# Editing a nanobody against a DUF7574 domain

The nanobody covered a surface of strands and loops on a DUF7574 domain-containing protein from unclassified Caudoviricetes. Its CDR1 and CDR2 loops met aromatic and acidic side chains, while CDR3 lay across the target's N-terminal strands and a neighbouring loop. All structures and binding outcomes here were computed, not measured.

Target sequence: MALVTKFNYETMTNEAVPGTEDFIAVHDFYGGGYDWSSFHAYYSPSARRFFWYTDSGCSCYGPMESVDSIGDFEVGSREDLIRAWNAWAVVTRDYDVTLDEKISGALEIRRFKEAA

Starting nanobody: QVQLVESGGGLVQAGDSLRLSCAASGRIFSGGAMAWFRQAPGKEREFVAAIRWRGGDTYYADSVRGRFTISKDNAKNTVNLRMNSLKSEDTAIYYCAAMHNFSRSAYLLPGAYDYWGQGTQVTVSS

Predicted structure:
């Protein structure tokens, strides 16, 4: 079951975004109301790397609708991802990301167990 | 891996109310959504209502707007559909569905949903 998909209007189905077929969820955060911010983090067992994407918008569209390929993601180590999450959460207003949510997110990334 | 189980279907008379519930096992992503679809015999599965999981925005098909209310309980990992003023054309199998990331452009389309329940029958007699 692919976690990163894009709706294909020719087939009328969700299809995996190319290169992301093996992604496992590491951290999934969505904050705010009708003006929202989001942080999506994954691990690829085949690449043995973490991938993440940040987004923002209004109630007029959903997160990650602009993602077309694995190349749209940031990539790095677990520590790179932790730094990215912490930095993103700091610049995002407290209404969207609380201090507790920032700490919890960093812990979730730290505790993620890589496949073999 | 999300499993969805609907409940609350049954036989009622026109004008009655009914409440459907959908229990999800597994994680619903915060940026995702849950929805109800329905399928009458010989017809295609059609959108009924959706709710964004974290933000709570709701969307309704024109045919049910004002009569049906979708709601959620994040702590219990459930979504509900309160159906008021039921009509015979509401007779269908009602399906709960979920998507990982809400798509404002595709939320009306069954193919945009990643997980589906088995369905619960609602029959409205006149």

Numbering runs sequentially along each chain and follows no antibody scheme. Each variant was made from the template, meaning the best design up to that point, and compared with it. Edits always refer to the binder.

## CDR1 and the strand-facing end of CDR3

After R27K, the modelled interface was plausibly about as stable as before. Binder R27 in CDR1 had formed a salt bridge with target E108, whereas lysine only grazed target D28 and E108. Binder F29 also lost its packing against target L3. Neither loss seemed to cost much, and the template stayed as it was.

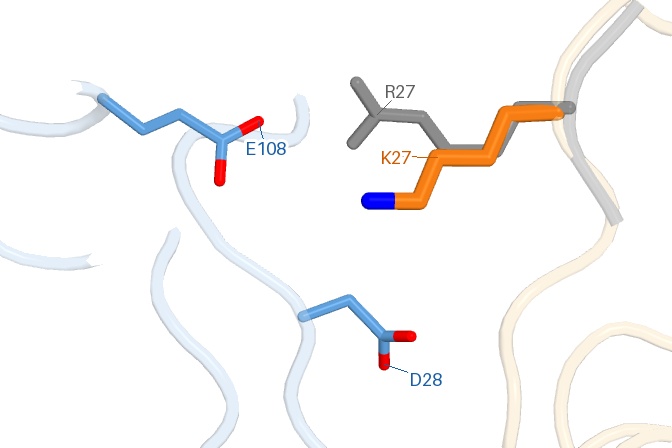
R27K beside target D28 and E108, with the old side chain gray, the new one orange and target residues blue. Here and below, any dashes link polar atoms that lie close in one sampled model; a bond that most other predictions lack is treated as absent in the text.

G111F with Y113F, both in CDR3, was a predicted regression from the template. Binder G111 had made a backbone-to-backbone hydrogen bond with target N14, which binder Y113 only brushed. The variant could not be placed reliably on the target. A bulky ring may not fit where glycine approached the strand so closely, though the effects of the two edits could not be separated.

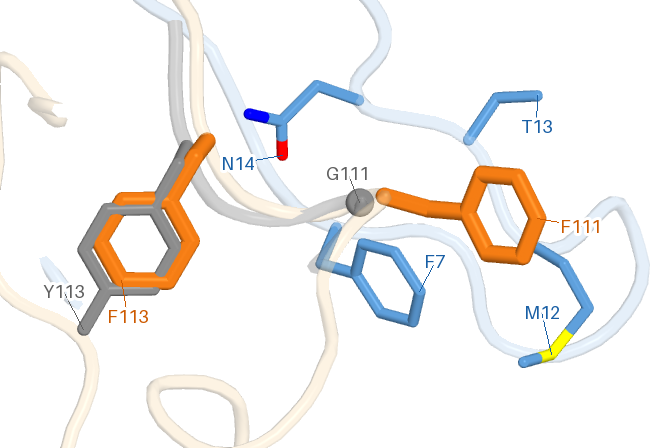
G111F and Y113F with target F7, M12, T13 and N14.

## The middle of CDR3

Relative to the template, R104P strengthened the predicted association. Arginine had packed against target C60 and Y61 and made a backbone hydrogen bond to target E65. Proline kept the packing without the bond. Some contacts elsewhere faded, while binder R27 and S30 gained polar contacts with target D28. Proline restricts the backbone, so it may have held CDR3 in a shape suited to this target loop. R104P entered the template.

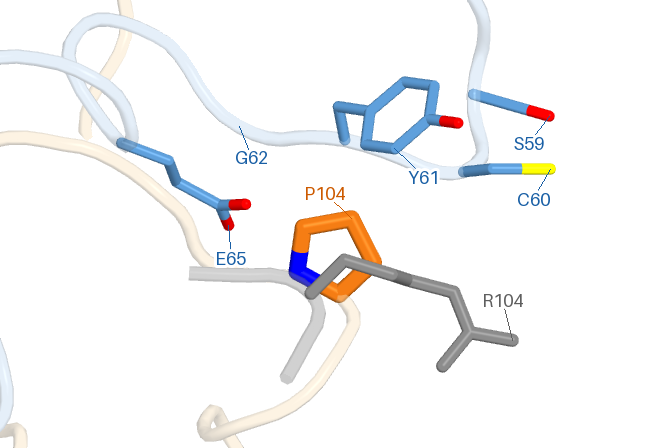
R104P beside target C60, Y61 and E65.

After N101Y and P110D, the computed affinity was about the same. Binder N101 had rested against target P63. The larger tyrosine also reached target H40 and M64 and hydrogen-bonded to target Y42. Neither residue at binder position 110 made a lasting contact. Binder R27 lost its salt bridge and S30 its hydrogen bonds to target D28, perhaps offsetting the gains. The pair was not kept.

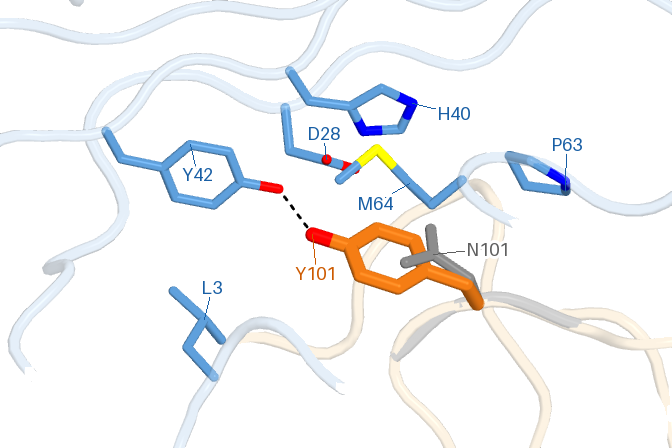
N101Y among target D28, H40, Y42, P63 and M64.

With S103R and A106V in place, the binder was predicted to outperform the template. Serine at 103 had by then only skimmed target E65. Arginine lay against that residue and reached across to hydrogen-bond with target T5 and N14. Valine kept alanine's contact with target F7 and added target Y9, as a larger nonpolar group could beside aromatic rings. Either edit may have supplied the gain, and both were carried forward.

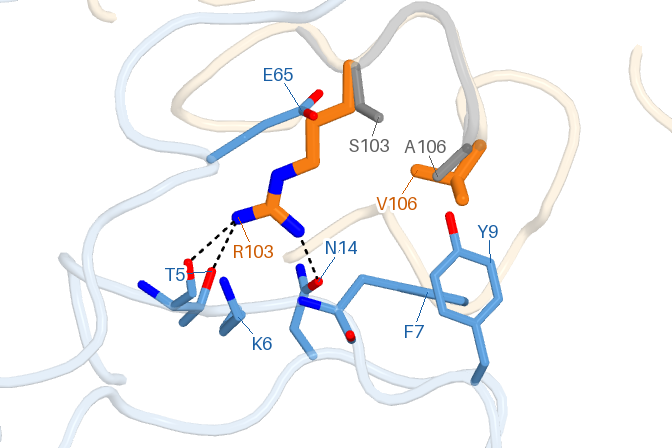
S103R and A106V with target T5, F7, Y9, N14 and E65.

Against the new template, H100I with R103Q was predicted to leave binding essentially unchanged. Isoleucine packed against target L3, as histidine had. Glutamine gave up arginine's hydrogen bonds to target T5 and N14 and hardly reached target E65. Either those bonds were worth little or isoleucine compensated for them. The template was retained.

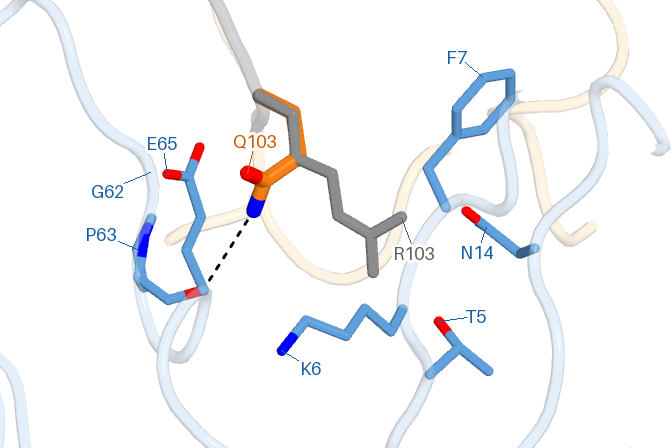
R103Q with target T5, N14 and E65.

## CDR1 and CDR3 around the target's acidic residues

The predicted interface after R27W was plausibly as stable as before. The template's arginine formed salt bridges with target D28 and E108, while tryptophan found no consistent partner. As with lysine, losing the charge pairing had little effect, perhaps because water competes well for salt bridges at an interface's edge. Arginine stayed.

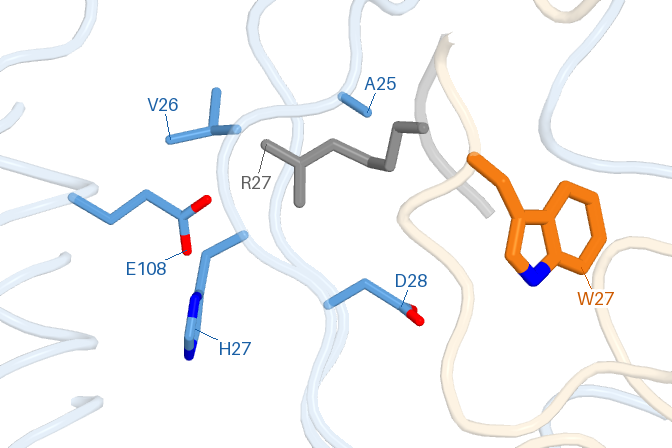
R27W near target D28 and E108.

R103Q with P104R came out as a step back in predicted binding. Of arginine's contacts at 103, glutamine kept only a hydrogen bond to target N14. The restored R104 packed against target C60 and Y61 and regained its backbone bond to target E65, while CDR1 and CDR2 lost contacts around target D28 and Y30. Since R103Q had been tolerated with another partner and R104P had helped alone, losing proline was the likelier cause.

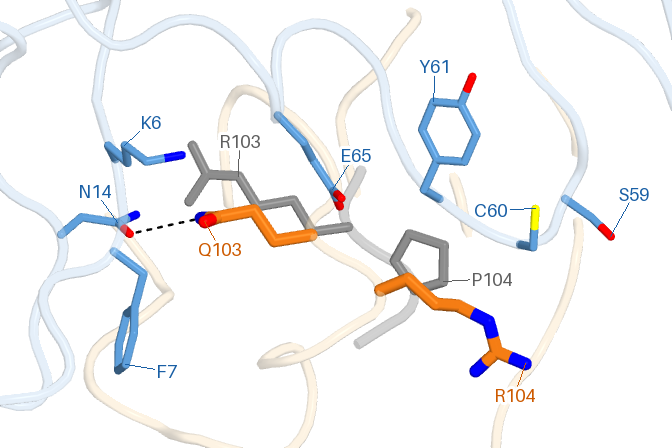
R103Q and P104R with target N14, C60, Y61 and E65.

Relative to the template, F29W with L109I did not appreciably alter the modelled association. Tryptophan in CDR1 covered target A25 and D28 as phenylalanine had, and isoleucine in CDR3 took over leucine's packing against target F7 and M12. Both sites appeared to accept a similar hydrophobic side chain, although binder R27 and S30 lost polar contacts with target D28. Neither edit was adopted here.

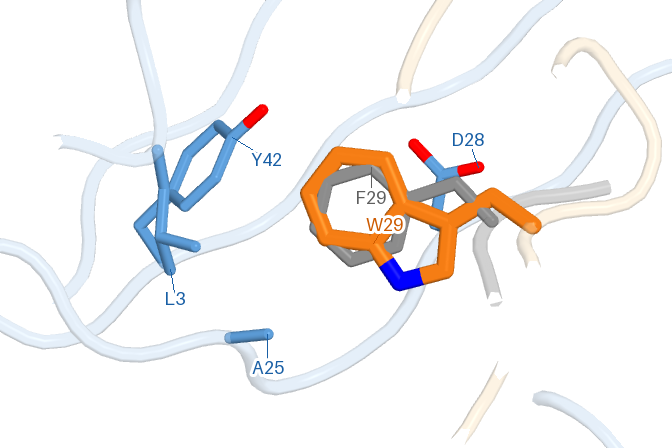
F29W against target A25 and D28.

## The N14 strand and the CDR2 patch

After G111D and D114E, the expected affinity was lower. Aspartate at 111 lost glycine's backbone bond to target N14 and sat only loosely by target F7, M12 and N14. The longer glutamate at 114 kept a hydrogen bond to target N14 and added target T5, but binder R103 lost a bond to that same threonine. Disturbed backbone pairing was a plausible cause, and the variant was dropped.

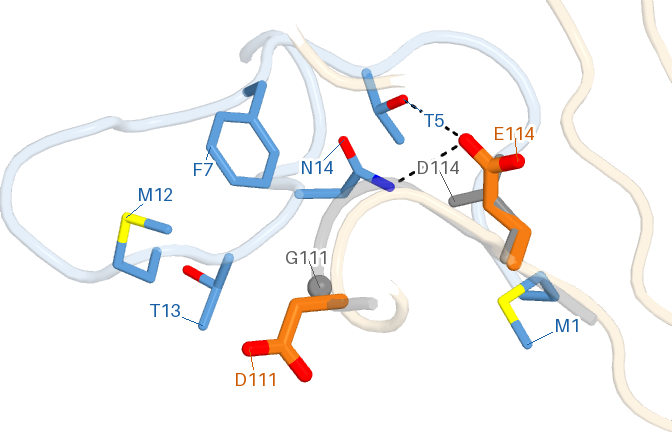
G111D and D114E with target T5, F7, M12 and N14.

Carrying R54M and G111Y, the binder was predicted to underperform the template by a wide margin. R54 in CDR2 had packed against target F29 and Y30, hydrogen-bonded to the backbone of that tyrosine and formed a salt bridge with target E101. Methionine could not supply that polar chemistry, and tyrosine replaced the glycine paired with target N14. No dependable binding arrangement emerged, and either edit could have been responsible.

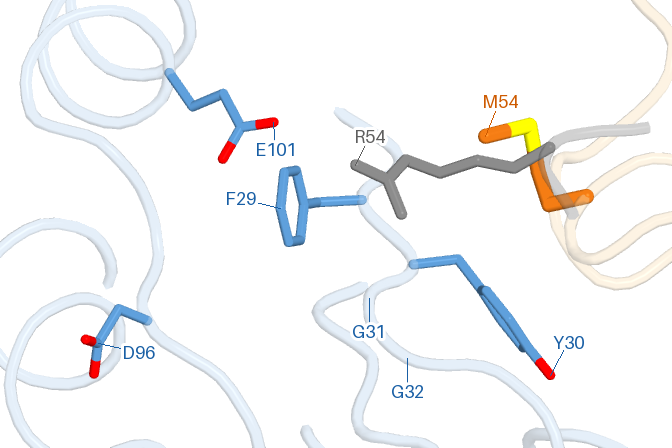
R54M beside target F29, Y30 and E101.

## Aromatic patches and the loop around P63

R103Q with V106P was predicted to leave the binder about as good as the template. This time glutamine turned from target T5 and N14 to pack against target G62 and hydrogen-bond to the backbone of target P63. Proline still touched target F7 but no longer Y9, and binder S105 lost its bond to that tyrosine. Glutamine's new contacts may have balanced the losses. The template did not change.

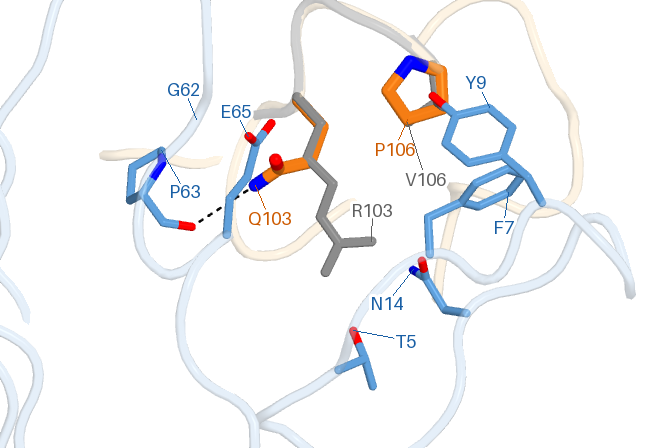
R103Q and V106P with target F7, Y9, G62 and P63.

With R103H alone, the modelled interface was plausibly less stable. Histidine packed against target G62 and E65 and hydrogen-bonded to the glutamate, but arginine's bonds to target T5 and N14 were gone. Glutamine had lost those too without a net penalty in some pairings, so their loss was an incomplete explanation. A short, rigid ring may have fitted this gap less well than a flexible chain. Arginine was kept.

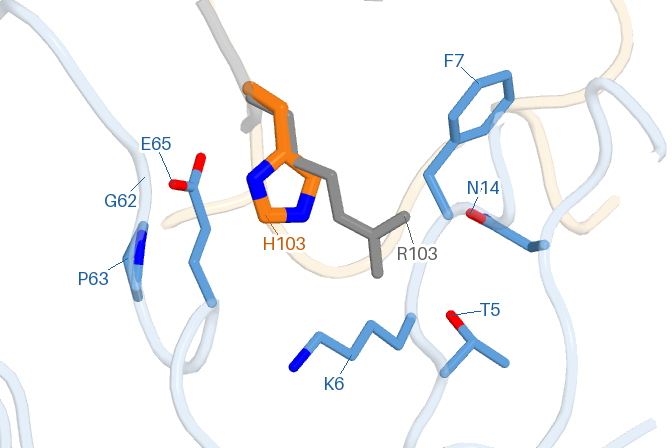
R103H with target T5, N14, G62 and E65.

F29T with F102H was a large predicted regression. Binder F29 had covered target A25 and D28, while binder F102 in CDR3 only grazed target G62 and P63. The variant had no trustworthy placement on the target. Threonine may have been too small for a site that accepted phenylalanine and tryptophan, or F102 may have supported the shape of CDR3. Both phenylalanines stayed.

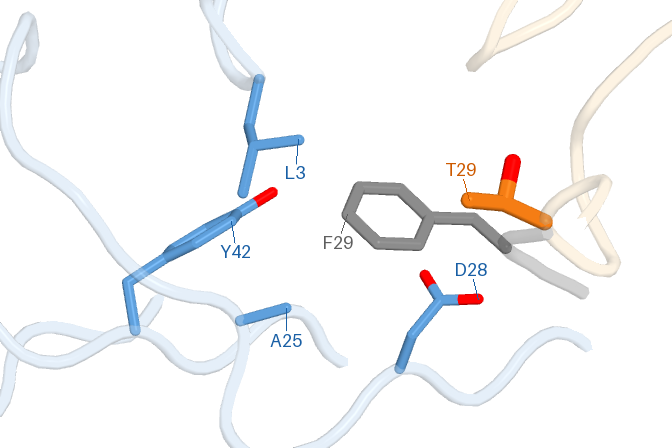
F29T near target L3, A25 and D28.

## The N-terminal strands

Relative to the template, G111K with A112S weakened the computed association. Serine preserved alanine's packing against target F7 and its backbone bond to target N14. Lysine touched target T13 but lost glycine's backbone pairing with target N14, and binder L109 slipped off target M12. The pair was discarded. Aromatic, acidic and basic replacements for G111 had now all accompanied poorer predictions, suggesting a need for glycine, though none was tested alone.

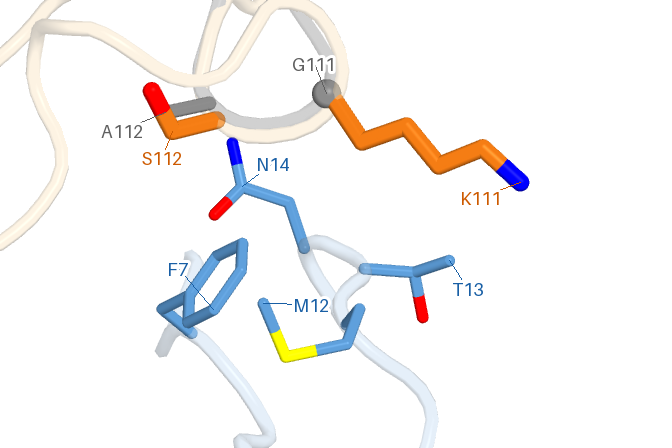
G111K and A112S with target F7, M12, T13 and N14.

After H100L and N101Y, the predicted affinity was higher. Leucine replaced histidine against target L3, a natural nonpolar match. Tyrosine exchanged asparagine's contact with target P63 for packing against target D28, H40 and M64 and hydrogen bonds to target D28 and Y42. Binder R27 and S30 again lost polar contacts with that aspartate. N101Y had brought no net gain beside P110D in an earlier template, so the benefit could have come from leucine or from the combination. Both edits joined the template.

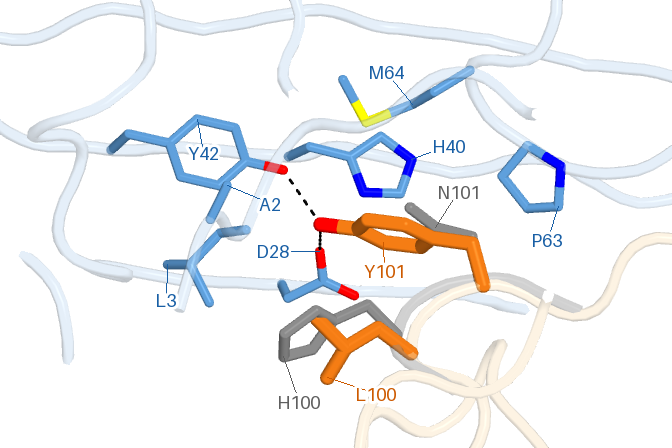
H100L and N101Y with target L3, D28, H40, Y42 and M64.

Against that template, M99A with L109I was predicted to give a better binder. Neither methionine nor alanine at 99 in CDR3 held a contact with the target, and isoleucine packed against target F7 and M12 just as leucine had. Binder R27 and S30 recovered their polar contacts with target D28, while binder Y101 lost its bond there and R54 lost some packing. The edited residues' own contacts did not explain the gain, which may have reflected a change in how the loop settled. Both edits were kept.

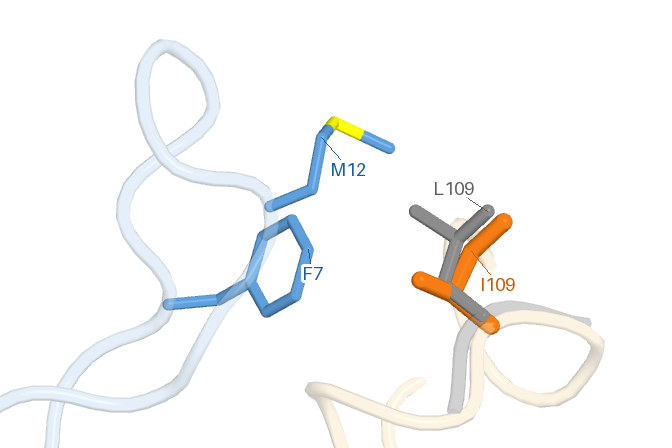
L109I against target F7 and M12.

## The whole interface

That last variant was the best overall, with a confidently modelled interface and far better predicted binding than the starting nanobody. It carried M99A, H100L, N101Y, S103R, R104P, A106V and L109I, all in CDR3.

Final nanobody: QVQLVESGGGLVQAGDSLRLSCAASGRIFSGGAMAWFRQAPGKEREFVAAIRWRGGDTYYADSVRGRFTISKDNAKNTVNLRMNSLKSEDTAIYYCAAALYFRPSVYLIPGAYDYWGQGTQVTVSS

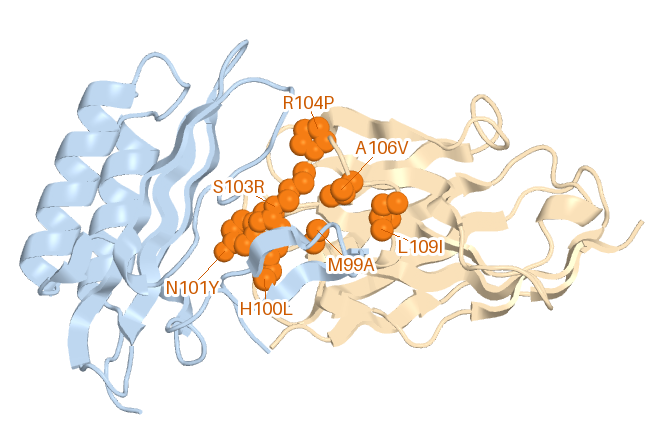
The final complex, with the target pale blue, the binder pale orange and side chains that differ from the start shown as orange spheres.

For this target, the predictions favored a CDR3 with nonpolar side chains against the N-terminal region: binder L100 on target L3, and binder V106 and I109 on the patch formed by target F7, Y9 and M12. They also favored tyrosine at binder 101 reaching target H40, Y42 and M64, with alanine at 99 nearby. Most of these preferences came from paired edits. The clearest single gain was proline at binder 104 against target C60 and Y61. Beside it, position 103 appeared to suit a long, flexible polar side chain, with arginine preferred to histidine and glutamine tolerated in some pairings.

The predictions also favored keeping binder G111 paired with the backbone of target N14, an aromatic residue at binder 29 over target A25 and D28, and binder R54 by target Y30 and E101. The changes to avoid were replacing G111, giving up P104, putting histidine at 103 and swapping binder F29 and F102 together for smaller polar residues. The salt bridges of binder R27 appeared dispensable.